# Side-chain replacements in a minibinder against a ribonuclease P protein

The starting design was a 92-residue minibinder that laid a four-stranded sheet and its loops against the ribonuclease P protein component from Chloroflexota. All structures and binding effects were predicted by computation, and none was measured.

Target sequence: MKKELRIRKPLDFSHVYTNGRSWVNGLLVLKALHVDNSHESRFGFTVARRTGNTVVRNTVKRRLRESVRHTLVKDGWDMIFVARQKAAVVSYQELRDAVQSILSKANLLTIDRQEKT

Starting design: MEEEIEIYGGYESENEDNDVLKTLKFVAEKKKIKKVVKKYKKLLENSYVFIHRLNGKNYLQIEVILDSEEKAEKIKKKIEKVFEKEGLKKIQ

Predicted complex (target, then binder):
């Protein structure tokens, strides 16, 4: 099973925060920067500090990461998903729906196929 | 390097489709950033606040989210003026 690619370098996070666009819905802020069409998309995940203690935040982050793994997105982007406070108290299905909704709002969703070998 | 990003606040809009987002960015020492953010929590009630560290510098990004262009711009300008007066260096 293939894991999602992650943004690793602090400079790359800074570029997304500085130069990227942002979208918002009830559970998430999405920050995304188009990098290069030859690039596989990469993902960052973070949780608002007021969401809870470290255990709560790590649980939310894990559920958010799983939600993104089940979503097919366009290539060429660095994407940072920021979980808002409410994300800690909603169902996993609600979180998955929010991920799909915000990606659709940003026109980053690839709906057609998940068949890739 | 620090990988943690501190995020505060947020406005819960009645209508997500009308939300307007305005962005401000500053550099300062982390203790000063935290002190100023805490001091002006009320002014930031409509904002998400991102604090991250890169190459020894601490960055503060504020995203004002409101349901009106005029409201968001007004709050953005007030934050900018107050935070620069507190000694944070705006970057554009």
């Amino acid at each position: 099973m293939k894991k999602e690619l992650r943004i690793r370098k602090p400079l790359d996070f800074s570029h997304v925060y500085t130069n990227g666009r942002s979208w918002v819905n009830g559970l998430l802020v999405l920050k995304a920067l188009h990098v290069d069409n030859s690039h596989e998309s990469r993902f960052g995940f973070t949780v608002a500090r007021r969401t809870g203690n470290t255990v709560v935040r790590n649980t939310v982050k894990r559920r958010l990461r799983e939600s993104v793994r089940h979503t097919l997105v366009k290539d060429g982007w660095d994407m940072i998903f920021v979980a808002r406070q409410k994300a800690a108290v909603v169902s996993y299905q609600e979180l998955r729906d929010a991920v799909q909704s915000i990606l659709s709002k940003a026109n980053l969703l690839t709906i057609d196929r998940q068949e890739k070998t | 390097m620090e990988e943690e990003i501190e995020i505060y606040g947020g406005y819960e809009s009645e209508n997500e489709d009308n939300d307007v987002l305005k962005t401000l960015k500053f550099v300062a020492e982390k203790k000063k950033i935290k002190k100023v953010v805490k001091k002006y929590k009320k002014l930031l009630e409509n904002s998400y606040v991102f604090i991250h560290r890169l190459n020894g510098k601490n960055y503060l990004q504020i995203e004002v989210i409101l349901d009106s262009e005029e409201k968001a711009e007004k709050i953005k300008k007030k934050i900018e003026k107050v935070f620069e007066k507190e000694g944070l260096k705006k970057i554009q």

At the centre, binder F50 rested on target Y17, K31 and V82, and binder E63 formed a salt bridge with target K31. Binder L54 covered the target helix around L11 and S14, while binder I7 lay against target T46, A48 and V82.

## L21G and Y48F

Binder L21, in strand 2, lay against target S22, and Y48, in strand 3, leaned on and hydrogen-bonded to target R84. With both replaced, computed binding went down. No reliable pose emerged, but losing the leucine side chain or tyrosine hydroxyl may have loosened the fit.

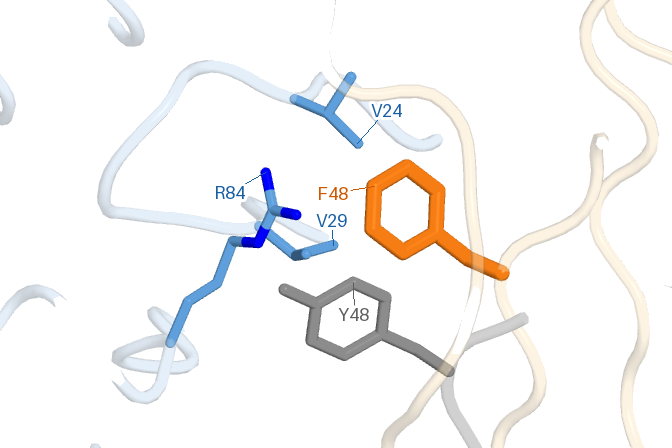
Y48F is shown near target V24, V29 and R84, with the old side chain gray, the new one orange and target residues blue. The close-ups each come from a single predicted structure, whose polar contacts are dashed; a bond that most other predictions lack is treated as absent in the text.

## G9R, K25R and L54F

Binder G9 grazed target R50, K25 hydrogen-bonded to the target T18 backbone, and L54 covered target P10, L11 and S14. The modelled interface was about as good as before. R25 bonded to the backbone of target Y17, T18 and G20, and F54 covered target L11, S14, H15 and T18, suggesting room for a ring on this helix.

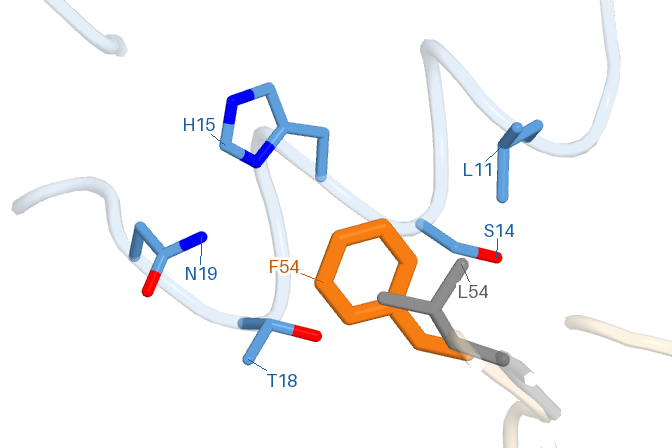
L54F is shown by target L11, S14, H15 and T18, with the old binder overlaid on the new pose.

## I7F and H52Y

In strand 1, binder I7 contacted target T46, A48 and V82; in strand 3, H52 met target Y17. Computed binding stayed about level, although the pose was too uncertain to interpret either ring.

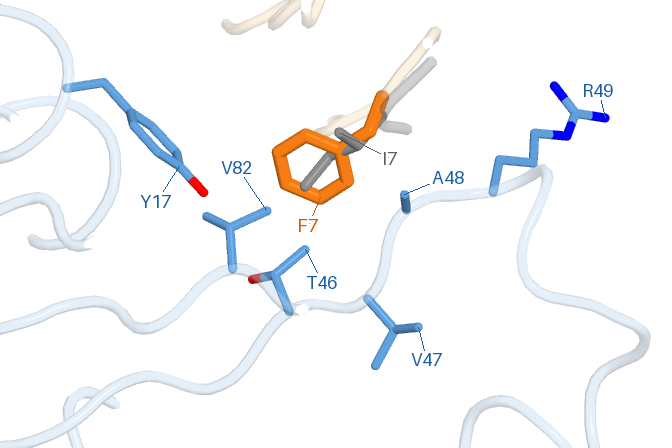
I7F is shown near target T46, A48 and V82.

## E12Q, E16S and Y48W

Binder loop residue E12 had no stable partner, E16 hydrogen-bonded to the target G26 backbone, and Y48 engaged target R84. This variant was expected to bind about as well as the start. The pose shifted, and W48 spread over target V29, A48 and R84, perhaps offsetting the hydrogen bonds lost at binder positions 16 and 48.

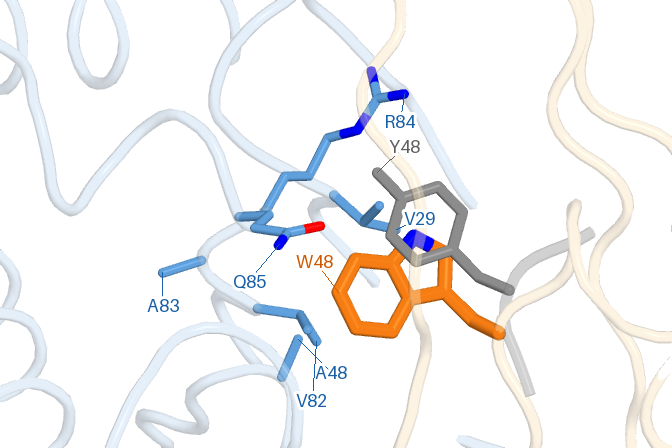
Y48W is shown among target V29, A48 and R84.

## G9N, G10A and I65L

Binder G9 brushed target R50, G10 had no lasting contact, and I65, in strand 4, rested on target V24. The modelled interface deteriorated. The binder could not be placed reliably, leaving the cause unclear.

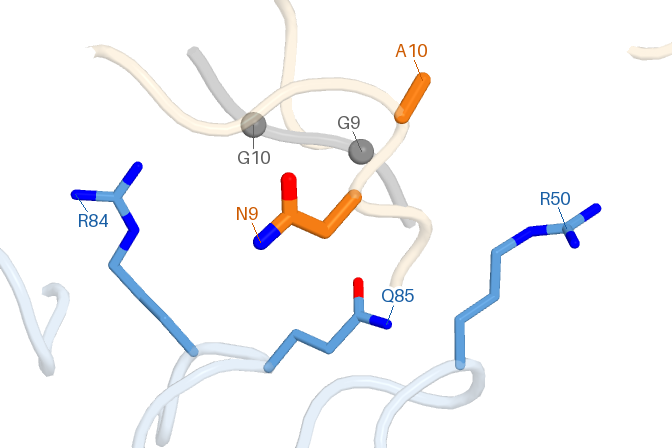
G9N and G10A are shown near target R50, R84 and Q85.

## Y11K and E16S

In the binder loop, the Y11 backbone hydrogen-bonded to target R84, and E16 to the target G26 backbone. Computed binding went up sharply, making this the best design so far. K11 only grazed target R50, and S16 target G26, so the contacts did not explain the gain. Both replacements were carried forward.

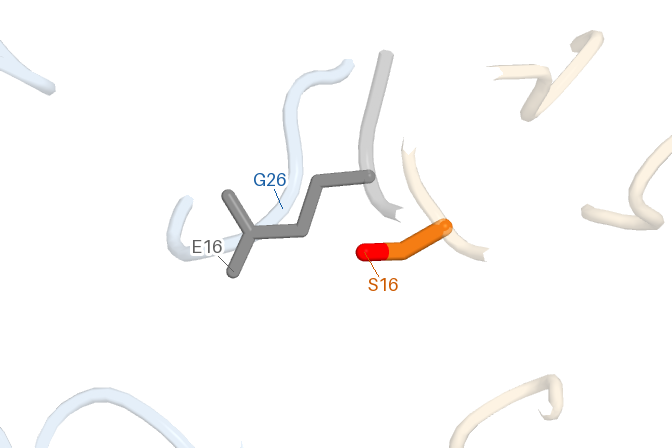
E16S is shown beside target G26, with the old binder overlaid on the new pose.

## E3K, I7F and Q61N

Binder E3 hydrogen-bonded to target Y17, I7 skimmed target T46, A48 and R49, and Q61 bonded to target K31 and the Y17 backbone. Computed binding hardly changed. F7 settled against target T46, V47, A48 and V82, possibly compensating for the hydrogen bonds that binder K3 and N61 no longer made.

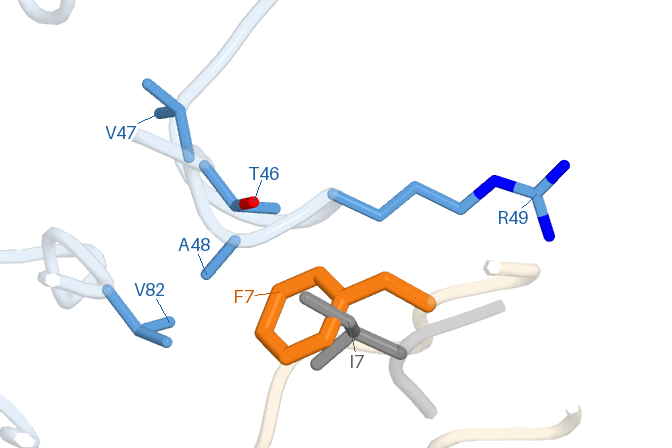
I7F is shown with target T46, V47, A48 and V82.

## I7T, E12L and E63F

Binder I7 lightly met the target around A48, while E12 and E63 formed salt bridges with target R84 and K31, respectively. The variant was expected to be a weaker binder. L12 lay on target Q85 and F63 on target V29 and K31, but nonpolar contact probably did not repay the loss of both charge pairs.

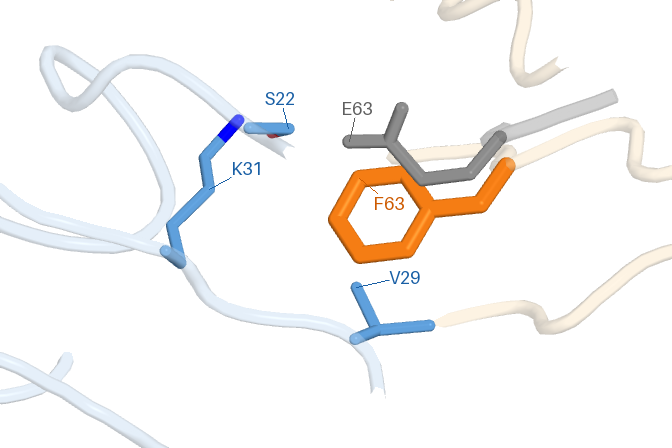
E63F is shown near target S22, V29 and K31.

## L24F, H52Y and L54E

Binder L24 lacked a stable target contact, H52 rested on target S14 and Y17, and L54 covered target L11, S14, H15 and T18. The modelled interface deteriorated severely. Y52 and E54 gained hydrogen bonds to the target helix, but binder R53 lost its backbone bond to target S14. Partly burying a charge in place of leucine may have been costly.

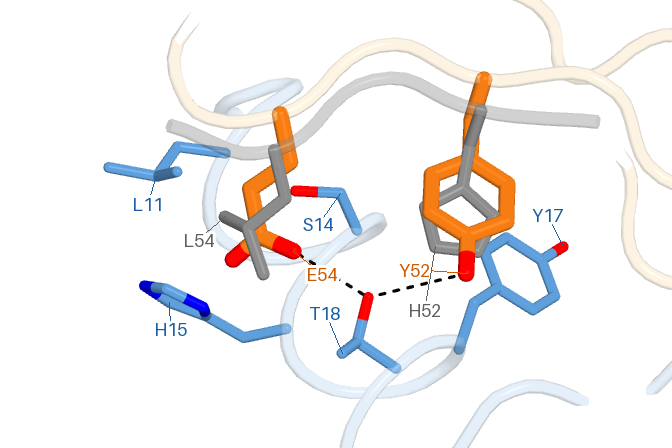
L54E and H52Y are shown along target L11, S14, H15, Y17 and T18.

## G10P, F50M and E63R

Binder G10 brushed target R50 and Q85, F50 sat on target Y17, K31 and V82, and E63 paired with target K31. Computed binding went down steeply, with no dependable pose. Arginine may have repelled target K31, or proline may have distorted the binder loop.

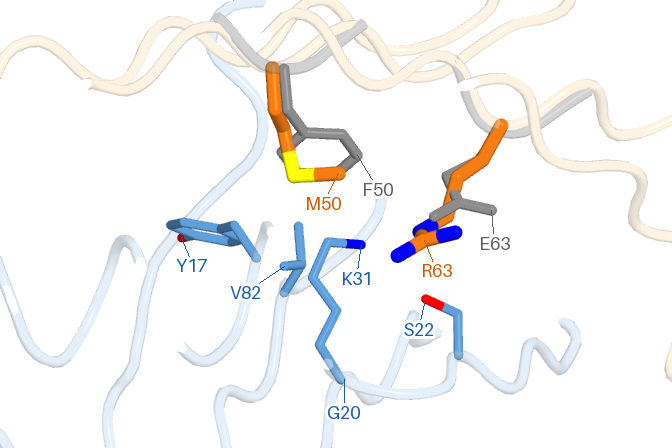
F50M and E63R are shown near target Y17, S22, K31 and V82.

## E12D, F50V and E63A

Binder E12 paired with target R84, while F50 and E63 both met target K31. The modelled interface neither improved nor deteriorated appreciably. D12 kept the salt bridge, V50 touched only target Y17, and A63 lost contact. Apparently neither the ring at 50 nor the acid at 63 was indispensable.

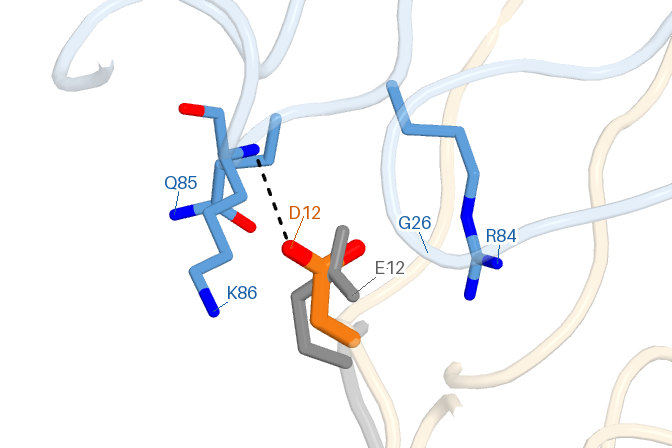
E12D is shown with target R84, Q85 and K86.

## I7L, H52Y and E63D

Binder I7 skimmed the target around A48, H52 lay on target S14 and Y17, and E63 engaged target S22 and K31. Expected to be a stronger binder, this variant became the best design so far. L7 rested on target A48, Y52 added a hydrogen bond to target T18, and D63 kept the salt bridge. A closer fit may have helped, though H52Y had brought no gain in earlier combinations.

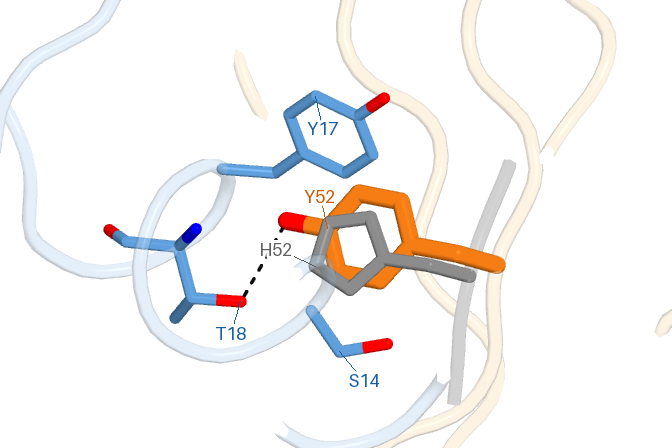
H52Y is shown beside target S14, Y17 and T18.

## E3L, E12A and S16I

These binder loop residues made only glancing contacts: E3 with target P10, E12 around target R84, and S16 with target G26. Computed binding went down. I16 pressed on target G26, while L3 found no partner. Removing two acids may have weakened attraction to this basic target.

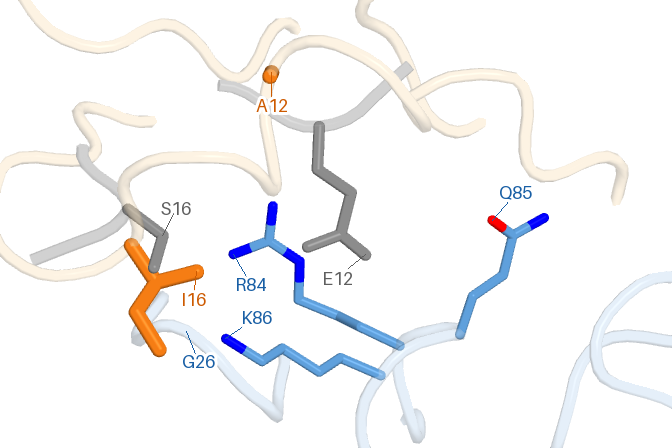
E12A and S16I are shown near target G26, R84, Q85 and K86.

## G9A, R53K and L66R

Binder G9 grazed target R50, the R53 backbone bonded to target S14, and L66 had no stable target contact. The modelled interface improved greatly, and all three replacements were carried forward. A9 formed a backbone hydrogen bond to target R50 and touched target Q85, which also bonded to the binder G10 backbone. K53 kept its bond and R66 remained unengaged. Alanine may have steadied strand 1, although it was not tested alone.

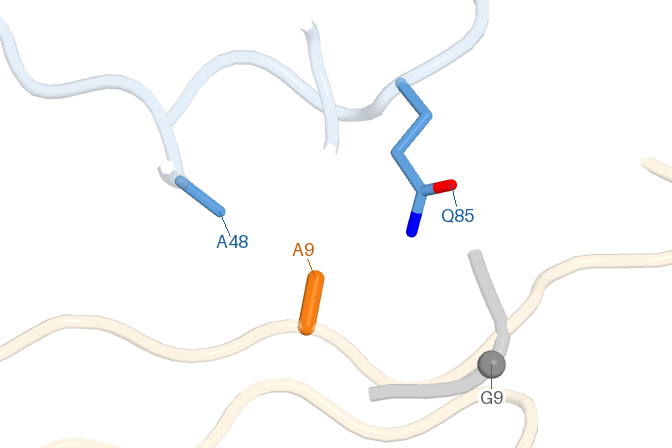
G9A is shown near target A48 and Q85, with the old binder overlaid on the new pose.

## L7S and S16D

Binder L7 lay along target T46, V47 and A48, and S16 shared a backbone hydrogen bond with target G26. A much weaker binder was expected. S7 kept only target A48 of those partners, though its backbone bonded to target R50, and D16 lost contact. Binder I5 also left target P10 and F13, suggesting that leucine had helped seat the whole segment.

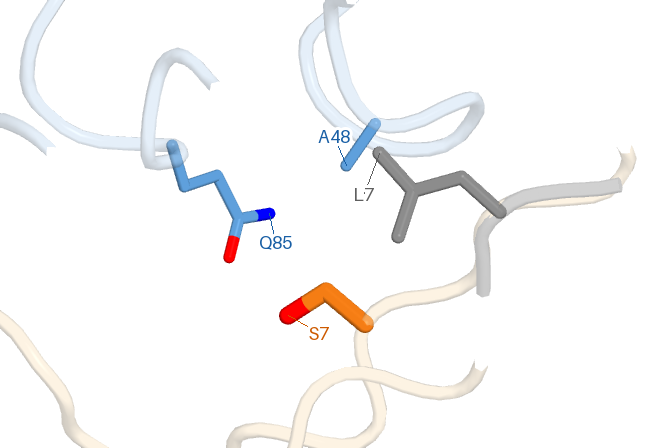
L7S is shown near target A48 and Q85, with the old binder overlaid on the new pose.

## E12F, Y52F and Y59L

Binder E12 paired with target R84, Y52 hydrogen-bonded to target T18, and Y59 brushed that same threonine. Computed binding went down markedly. F12 and F52 still lay against the target, but phenylalanine could supply neither the salt bridge nor the hydrogen bond, a likely source of the loss.

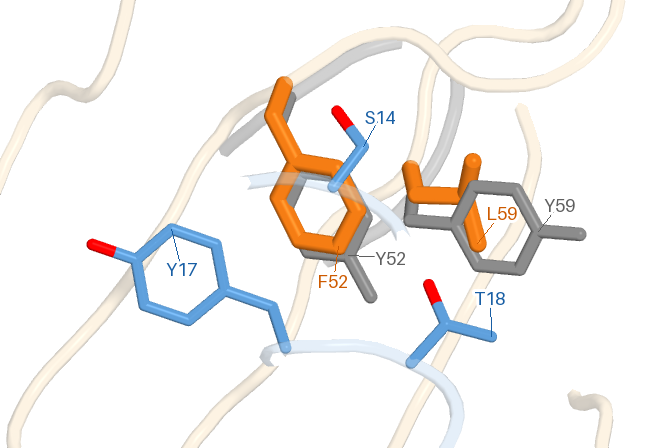
Y52F and Y59L are shown with target S14, Y17 and T18.

## I5F, E12T and D19Y

Binder I5 nestled among target P10, F13 and Y17, while E12 and D19 both formed salt bridges with target R84. The modelled interface deteriorated substantially. F5 lost target P10, and although Y19 lay across target V24, N25, G26 and R84, both salt bridges vanished. Stripping the arginine of these partners probably contributed.

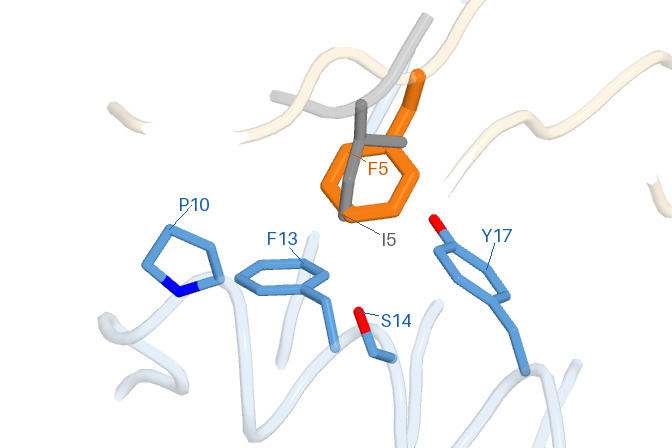
I5F is shown among target P10, F13 and Y17.

## E3P, L7F and Q92L

Binder E3 grazed target P10, L7 contacted target T46, V47 and A48, and terminal Q92 had no steady partner. The variant was expected to be a far weaker binder. F7 made only light contact, P3 met target Y17, and binder I5 left the target helix. Since phenylalanine had been tolerated at position 7 earlier, the proline or the changed surroundings may have been responsible.

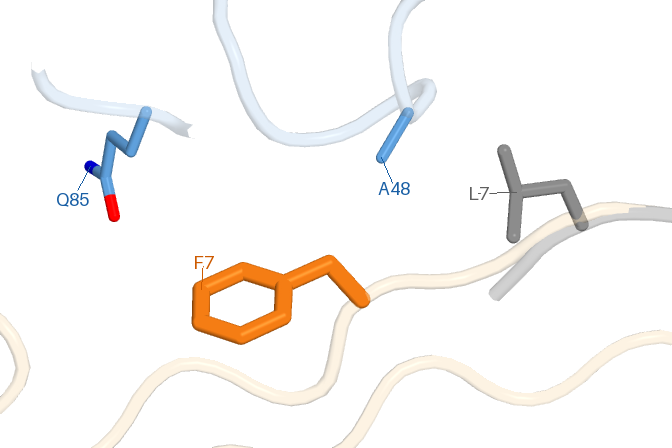
L7F is shown near target A48 and Q85, with the old binder overlaid on the new pose.

## E2W, I5Y and D63V

Binder E2 had no lasting contact, I5 sat against target P10, F13 and Y17, and D63 paired with target K31. Computed binding went down by a wide margin. W2 took up target P10, Y5 merely brushed target R49, and the salt bridge disappeared. The bulky rings may have displaced the binder's N-terminal segment.

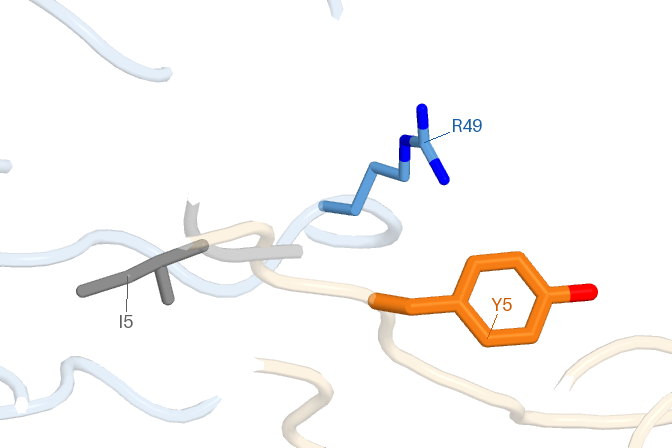
I5Y is shown near target R49, with the old binder overlaid on the new pose.

## The final design and what the predictions favored

The best design overall carried I7L, G9A, Y11K, E16S, H52Y, R53K, E63D and L66R. Its interface was modelled with confidence, and it was expected to be a far stronger binder than the start.

Final design: MEEEIELYAGKESENSDNDVLKTLKFVAEKKKIKKVVKKYKKLLENSYVFIYKLNGKNYLQIDVIRDSEEKAEKIKKKIEKVFEKEGLKKIQ

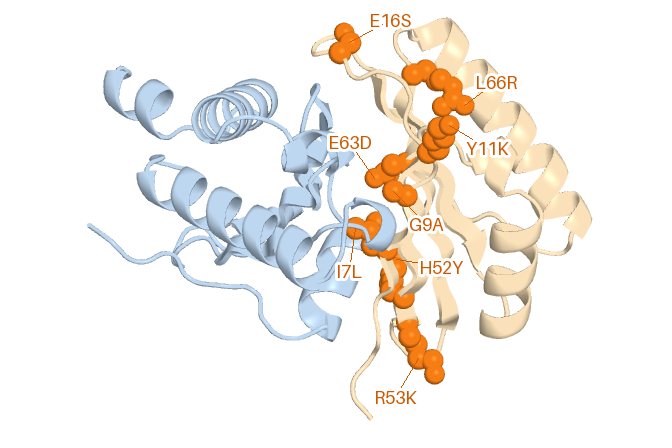
The final complex is shown with the target pale blue, the binder pale orange and side chains that differ from the start as orange spheres.

Because replacements came in groups, preferences at single positions remained inferences. The predictions favored aliphatic side chains at binder position 5, against target P10, F13 and Y17, and at position 7, against target T46 to A48. Along the target helix, they favored tyrosine at binder 52, bonding to target T18, and a nonpolar residue at 54. Small residues suited binder positions 9, 10 and 16, whose backbones bonded to target R50, Q85 and G26, respectively. Acids at binder 12 and 19 complemented target R84. Binder F50 and D63 met target K31, though valine and alanine there were tolerated together.

The predictions disfavored combinations that put rings at binder position 5, small polar residues at 7, an acid at 54, arginine at 63, or nonpolar residues in place of the acids facing target R84.